# Mutating a helical minibinder against a DUF2384 protein

The target was a DUF2384 domain-containing protein from Gammaproteobacteria, and the binder was an 83-residue minibinder. All structures and binding effects described here were computed rather than measured, and they may be mistaken.

Target sequence: MEDNLRHMDRSPPRFHTAEAAAAYLPTTPYSQMADLLDADIANEADIVRLTETGVGARAYKRAAKVLGFPHSLIAPETTVRRRLKENARFSEAESERLIRLARVYAEAVALFGDEAAALQWLNTPQAFIPGDAPVSPLRLSAKDSGARLVESLMRRTAHGMF

Starting binder: QRRRLRRFIRQFRRAFRYYQFAAARAEEDSGEEAEEELAEALFILRLFLSKFRYYRRQENGEESDEDEEFVEEVEEILEAAAE

Modelled complex:
């Protein structure tokens, strides 16, 4: 790798363009997402189709059991309980939030090499934002901006980009 | 496996050097960018520590005395930052 970052009078490594940074990004671990959601996911197009179709109640129940998140992370509890009772598909927005958590989960499992270690880390509150209360990586990932930040940090860690 | 562990420890030590750079910058620059970089460096360092602890539990392998002292220093820093 670039070995210019030493605690000497040198500049930090240069990853100044999206193209250069993209060359170091891992492939998305689609198989781990597929396993979590019990769905056929091999590429981003499959994720788009799943988001548009909506995640089914079975997939939601499996993800919630594995990840341990409260219903309120995805939608109001009454909404979630109604969808589960009716065996209905979740809305596009609700599905997008769940799939976002699934992607973060999959990347964490790949990073740790073990599901239990990844889940422990994902659920451990950490001081992420200066001045804010600690929040778990999983909970931070409920919003798009939070998920992007968690993913960025995991990818930087996996590839030594710091 | 020992080669993989050595590579992991090298990256862990690089993460610590990045933290030292970010911390020094944050002491001289009270801007939001410097604070955000420090928060990111701490996040990465904590992720490395979590991964190290997982490997230690699974391998029961011996780290060198130097590596044990390094990890203890990281633990102290992260504990203090959580206050």
């Amino acid at each position: 790798m670039e070995d210019n970052l030493r605690h000497m009078d040198r500049s930090p490594p240069r990853f100044h363009t999206a193209e250069a940074a993209a060359a170091y990004l891992p492939t998305t671990p689609y198989s781990q997402m597929a396993d979590l959601l019990d769905a056929d996911i091999a590429n981003e197009a499959d994720i788009v189709r799943l988001t548009e179709t909506g995640v089914g109640a079975r997939a939601y129940k499996r993800a919630a059991k594995v990840l341990g998140f409260p219903h309120s992370l995805i939608a109001p509890e009454t909404t979630v309980r109604r969808r589960l009772k009716e065996n209905a598909r979740f809305s596009e927005a609700e599905s997008e939030r769940l799939i976002r958590l699934a992607r973060v989960y999959a990347e964490a499992v790949a990073l740790f090499g073990d599901e239990a270690a990844a889940l422990q880390w994902l659920n451990t509150p950490q001081a992420f934002i200066p001045g804010d209360a600690p929040v778990s990586p999983l909970r931070l990932s409920a919003k798009d901006s939070g998920a992007r930040l968690v993913e960025s940090l995991m990818r930087r860690t996996a590839h030594g980009m710091f | 496996q020992r080669r993989r562990l050595r590579r992991f420890i090298r990256q862990f030590r690089r993460a610590f050097r990045y933290y030292q750079f970010a911390a020094a910058r944050a002491e001289e620059d009270s801007g939001e960018e410097a604070e955000e970089e420090l928060a990111e460096a701490l996040f990465i360092l904590r992720l490395f520590l979590s991964k190290f602890r997982y490997y230690r539990r699974q391998e029961n392998g011996e780290e060198s005395d130097e590596d044990e002292e390094f990890v203890e220093e990281v633990e102290e820093i992260l504990e203090a930052a959580a206050e």

The site combined a hydrophobic helical surface (target L111, F112, W121, L153 and M154) with loops carrying Q126, F128, P130 and the C-terminal F162. The binder's second helix lay across this surface, while its first helix met F162. Residues numbered above 100 belong to the target, and the rest to the binder unless stated otherwise. Each mutant was made from, and compared with, the best design so far, called the working design.

## A15L and F21I

In helix 1, A15 rested against target F162, while F21 had no lasting contact with the target. The mutant was predicted to bind far worse and was dropped. It could not be placed reliably on the target. Leucine may have been too large beside F162, although F21I could also have contributed.

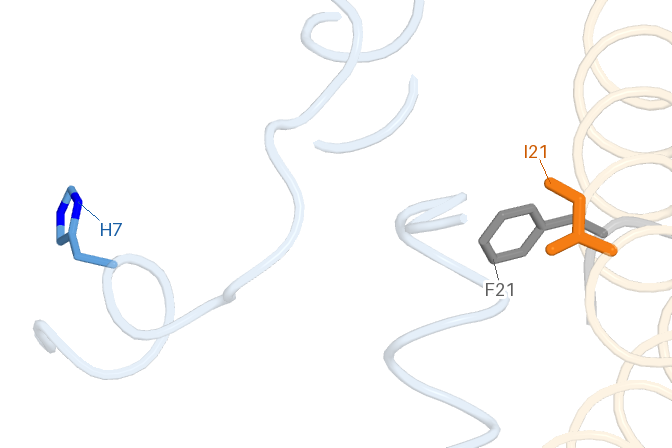
F21I near target H7, with the old side chain gray, the new one orange and the target blue. Here and below, any dashes link polar atoms that lie close in one sampled model; the description keeps to bonds found in a majority of the models.

## S50F and K51R

Both helix 2 residues touched F112, and K51 also hydrogen-bonded to the L111 backbone. Predicted binding was stronger, and this became the working design. The binder shifted, with F50 reaching F112, Q120, W121 and T124, and R51 lying against L111 and F112 without the hydrogen bond. The ring plausibly covered surface that serine had left exposed, but the two mutations were not separated.

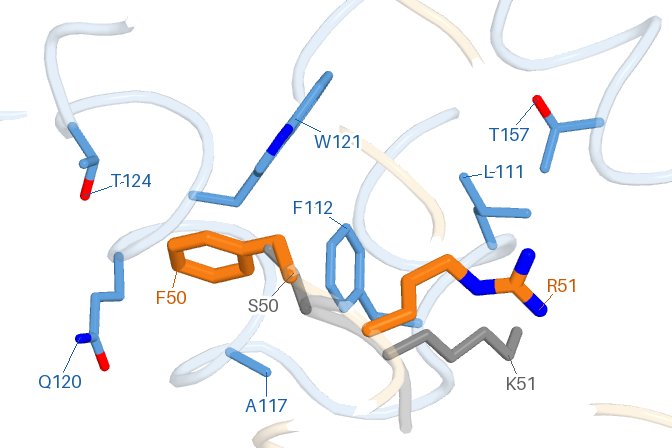
S50F and K51R with target L111, F112, Q120, W121 and T124.

## F50M

F50 lay against F112, Q120, W121 and T124. Methionine left predicted binding about the same, so phenylalanine stayed. In a shifted pose, M50 kept all those neighbors except T124, suggesting that a large nonpolar side chain could serve here without being aromatic.

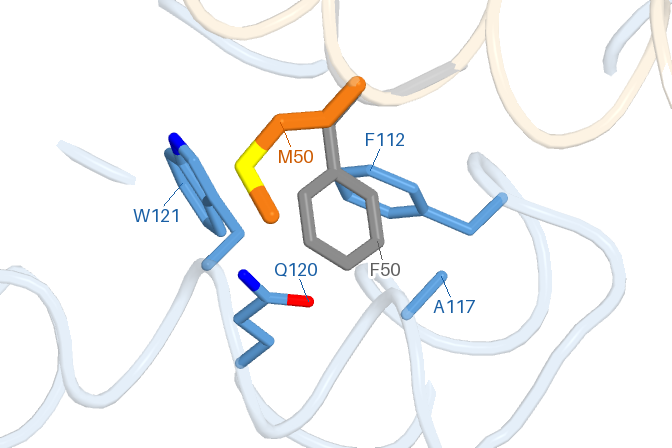
F50M with target F112, A117, Q120 and W121, the old binder overlaid on the new pose.

## Y54V

Farther along helix 2, Y54 now leaned on A117 and Q120. The mutant was predicted to bind better, and valine was kept. V54 touched D114, and the binder resettled so that F43 and R46 met Q126, R46 through a hydrogen bond. Removing the bulky ring may have let the helix seat more comfortably.

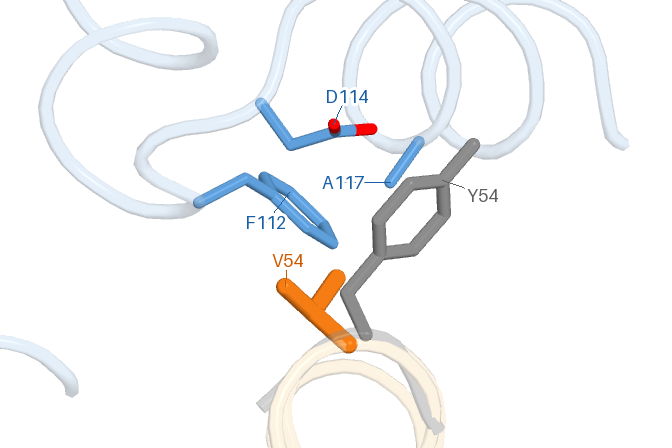
Y54V with target F112, D114 and A117, the old binder overlaid on the new pose.

## F43D and F48V

F43 sat among W121, Q126, F128 and L153, while F48 covered T157 and F162. The pair was expected to enhance affinity and was carried forward. D43 retained F128 and L153, and V48 only grazed T157. As the binder moved, Q11 gained contact with F162 and a hydrogen bond to the T157 backbone, and L47 reached L153, though R46 lost Q126. Aspartate is an odd fit for nonpolar neighbors, so the gain may have come from the repositioning that smaller side chains allowed.

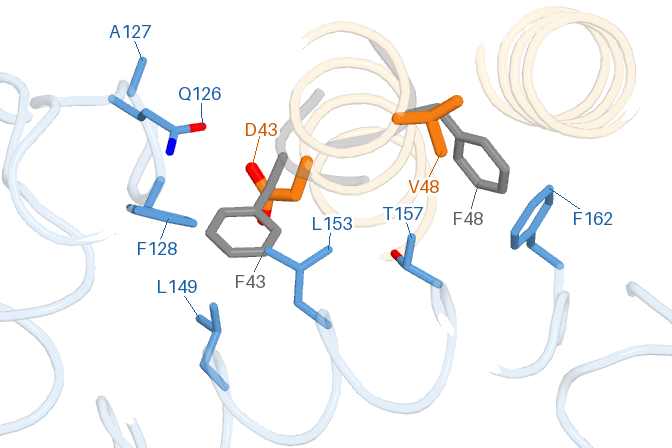
F43D and F48V with target Q126, F128, L153, T157 and F162.

## Q11D

Q11, in helix 1, hydrogen-bonded to the T157 backbone and touched F162. With aspartate, predicted binding was weaker, and glutamine stayed. D11 lost the bond and merely brushed F162. It is shorter and cannot donate a hydrogen bond to a backbone carbonyl, which probably explains the loss.

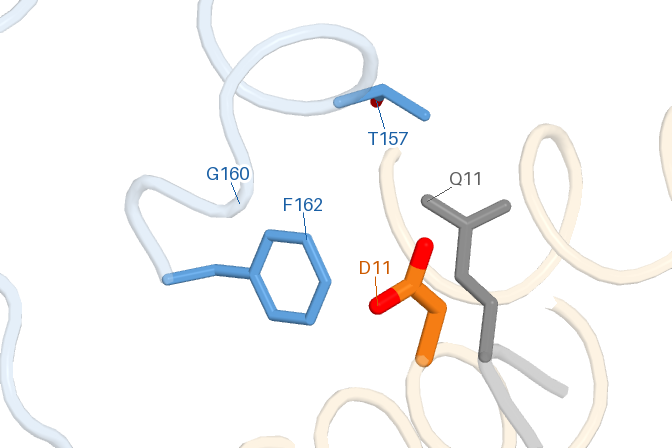
Q11D with target T157, G160 and F162.

## A15Q and E37P

A15 still sat against F162, and E37, in helix 2, did not engage the target. This mutant was predicted to bind much worse and was discarded. No reliable bound arrangement emerged. Glutamine may have crowded F162, and proline, lacking a backbone NH, may have disrupted the helix; either could have been enough.

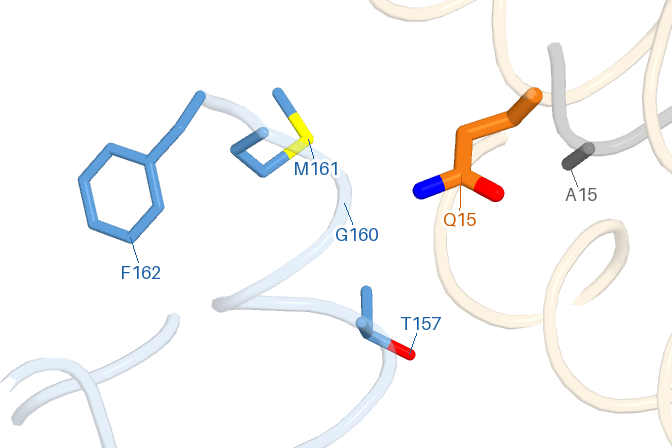
A15Q with target T157, G160, M161 and F162.

## R14E, E40H and Y55F

Binder R14 lay against F162 and hydrogen-bonded to the backbones of G160 and F162. E40 formed a salt bridge with R156, and Y55 made no regular contact. Predicted binding was far weaker, so the working design stood. E14 paired with the target's own R14, H40 and F55 did not engage the target, and Q11 lost F162. The new salt bridge apparently could not replace the hold on the C-terminus and R156.

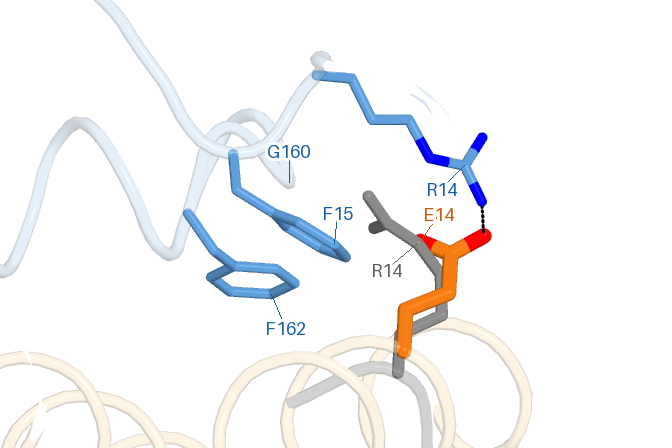
Binder R14E with target R14, F15, G160 and F162.

## A24I and Y55M

Neither A24 in helix 1 nor Y55 in helix 2 touched the target consistently. Predicted binding was essentially unchanged, and neither mutation was kept. The replacements also stayed clear of the target, so their hydrophobic side chains presumably buried none of its surface.

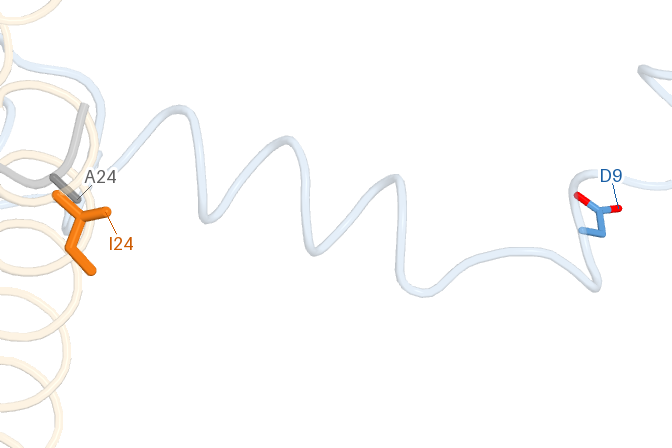
A24I near target D9.

## Q11D, Y18S and V48S

Q11 held the T157 backbone, both Q11 and Y18 touched F162, and V48 skimmed T157. The combination was expected to reduce affinity and was set aside. D11 and S48 made only glancing contacts, and S18 made none that lasted. The binder shifted, and although R4 found the G113 backbone, binder R14 lost its bonds to G160 and F162. Q11D had already been unfavorable alone, so the serines' share was unclear.

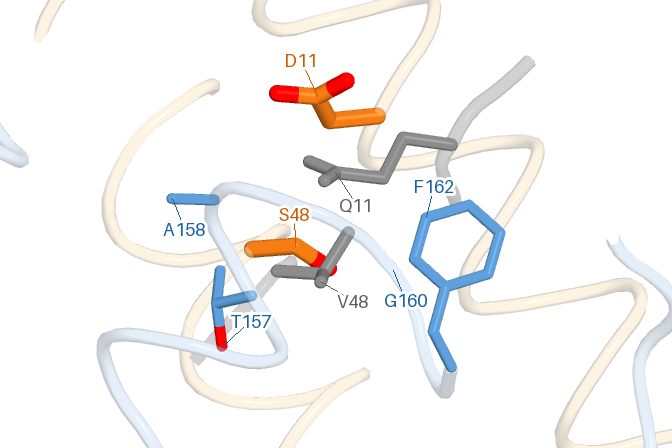
Q11D and V48S with target T157, A158, G160 and F162.

## D43I and F50Y

D43 lay against F128 and L153, and F50 against F112, Q120 and W121. The mutant was predicted to bind better and became the working design. Both replacements kept those neighbors, while E35, E36 and A39 came against P130. Isoleucine probably suited its nonpolar surroundings better than a charged carboxylate did, and tyrosine's hydroxyl may have suited the polar edge near Q120, though neither was tested alone.

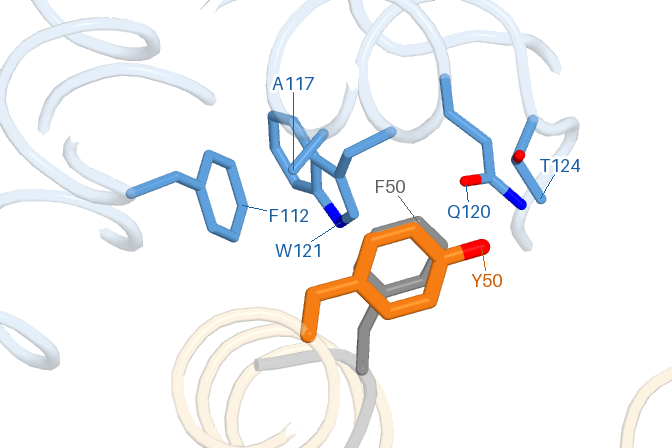
F50Y with target F112, A117, Q120, W121 and T124.

## E36N and Y50F

E36 rested on P130, and Y50 on F112, Q120 and W121. Predicted binding was weaker, and both mutations were dropped. N36 scarcely reached P130. F50 kept the ring's contacts and added A117, but R46 lost W121 and Q126, and L47 lost M154. The middle of helix 2 seemed to fit less closely, though either mutation could have caused that.

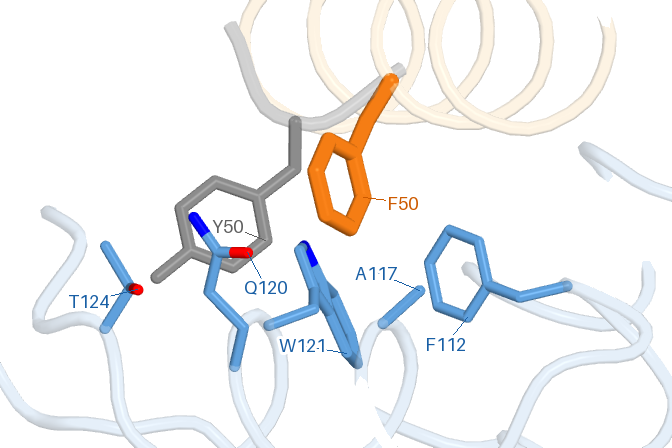
Y50F with target F112, A117, Q120, W121 and T124.

## I44F and R46K

I44 touched L153 and F162, while R46 lay along W121 and Q126. This mutant was predicted to bind worse and was not kept. F44 added R156, but K46 lost hold of the target, Y18 left F162, and binder R14 lost its bond to the F162 backbone. The larger ring may have disturbed the target's C-terminus, and lysine may have been a poor substitute for arginine's flat guanidinium group.

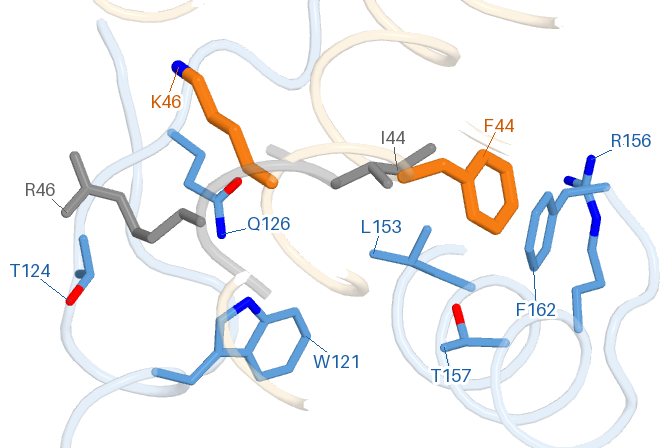
I44F and R46K with target W121, Q126, L153, R156 and F162.

## R51K

By this stage R51 hydrogen-bonded to the L111 backbone as well as touching L111 and F112. Restoring lysine was expected to reduce affinity, so arginine remained. K51 kept the nonpolar contacts but not the bond, while R46 lost W121 and Q126, and L47 lost L153. Lysine had made that bond in the starting design, so arginine's longer reach probably mattered for this particular pose.

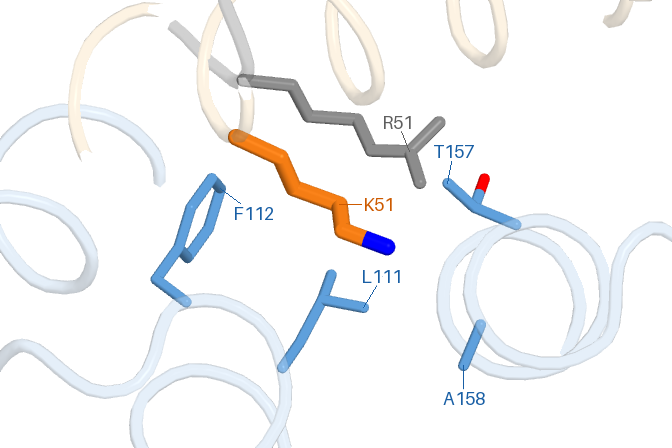
R51K with target L111, F112, T157 and A158.

## Y18R, L47F and Q58M

Y18 touched F162 and hydrogen-bonded to R156, L47 sat among F112, W121, L153, M154 and T157, and Q58 grazed G113. Predicted binding hardly changed, and the working design was retained. R18 kept only F162, and M58 lay clear of the target. F47 gained L111 and A158, but it lost L153, as did E40 and I44. Gains and losses may have cancelled.

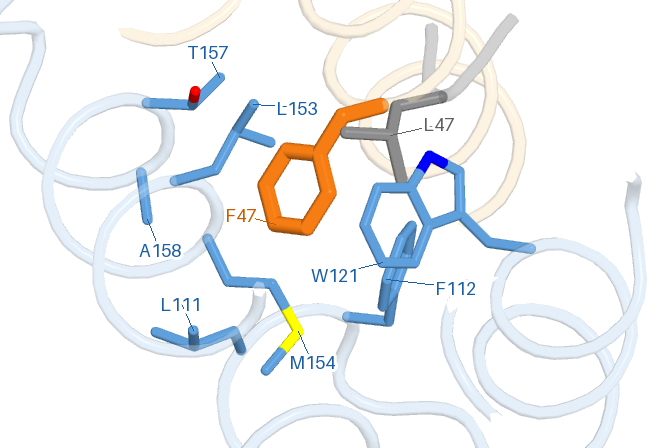
L47F with target L111, F112, W121, L153, M154, T157 and A158.

## A15H and Y50F

A15 abutted F162, and Y50 contacted F112, Q120 and W121. The mutant was predicted to bind far worse and was discarded. H15 touched T157 and F162 and hydrogen-bonded to the T157 backbone, but binder R14 lost its hold on F162, and F50 lost Q120. Every enlargement of A15 had now accompanied a large predicted loss, which suggested a tight space, although each came with another mutation.

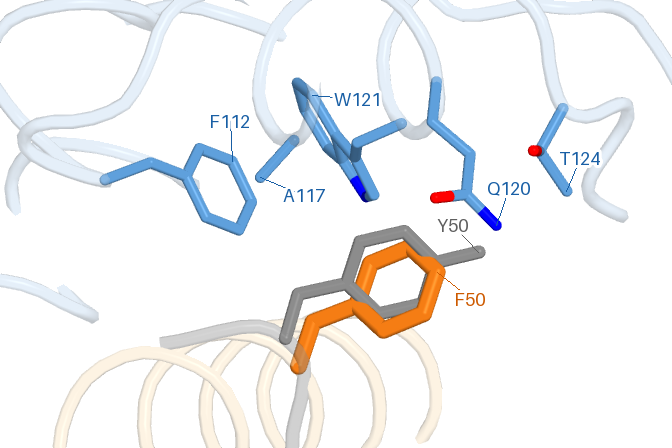
Y50F with target F112, A117, Q120, W121 and T124.

## E40I and R46S

E40 touched L153 and formed the salt bridge with R156, while R46 rested against W121 and Q126. Predicted binding stayed about level, and neither mutation was adopted. I40 only brushed L153 and R156, but S46 hydrogen-bonded to W121 and Q126, and Y50 to T124. These bonds may have offset the lost salt bridge, so neither original residue appeared indispensable.

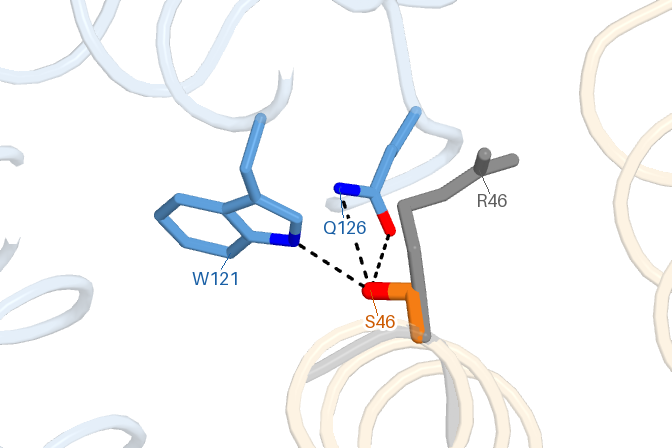
R46S with target W121 and Q126, the old binder overlaid on the new pose.

## R7H, L47M and V48A

R7, in helix 1, made no persistent contact. L47 occupied the hydrophobic center against F112, W121, L153, M154 and T157, and V48 lightly touched T157 and F162. Predicted binding was stronger, and all three mutations were kept. M47 held leucine's neighbors and added L111, and R46 reached T124. H7 stayed off the target, and A48 just grazed T157. Flexible methionine may have filled the center more completely, though its contribution was not isolated.

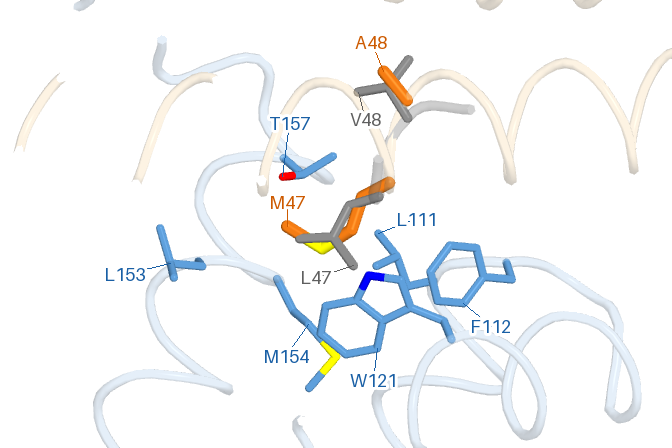
L47M and V48A with target L111, F112, W121, L153, M154 and T157, the old binder overlaid on the new pose.

## The final design

That last mutant was the best overall, with a confidently modelled interface and far stronger predicted binding than the start. It carried R7H, F43I, L47M, F48A, S50Y, K51R and Y54V.

Final binder: QRRRLRHFIRQFRRAFRYYQFAAARAEEDSGEEAEEELAEALIILRMALYRFRVYRRQENGEESDEDEEFVEEVEEILEAAAE

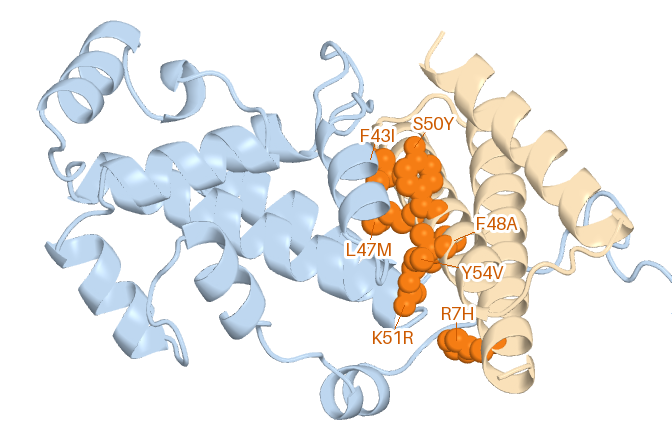
The final complex, with the target pale blue, the binder pale orange and the side chains that differ from the start as orange spheres.

## What this target wants from a binder

The predictions favored a nonpolar face on helix 2: methionine at 47 among L111, F112, W121, L153 and M154, isoleucines at 43 and 44 beside L153, and a large side chain, best tyrosine, at 50 against F112 and W121. Smaller residues were favored at 48 and 54. Around this core, arginine at 51 bonded to the L111 and T157 backbones and was preferred to lysine. E40 paired with R156 and R46 lay along W121 and Q126, though these two could be replaced together at little predicted cost.

On helix 1, the predictions favored a close hold on the target's C-terminus, with glutamine at 11, arginine at 14 bonding to the G160 and F162 backbones, and alanine at 15 against F162. They argued against aspartate at 11 and, less directly because other mutations came along, against glutamate at 14, anything bulky at 15, proline within helix 2, and phenylalanine at 44 paired with lysine at 46.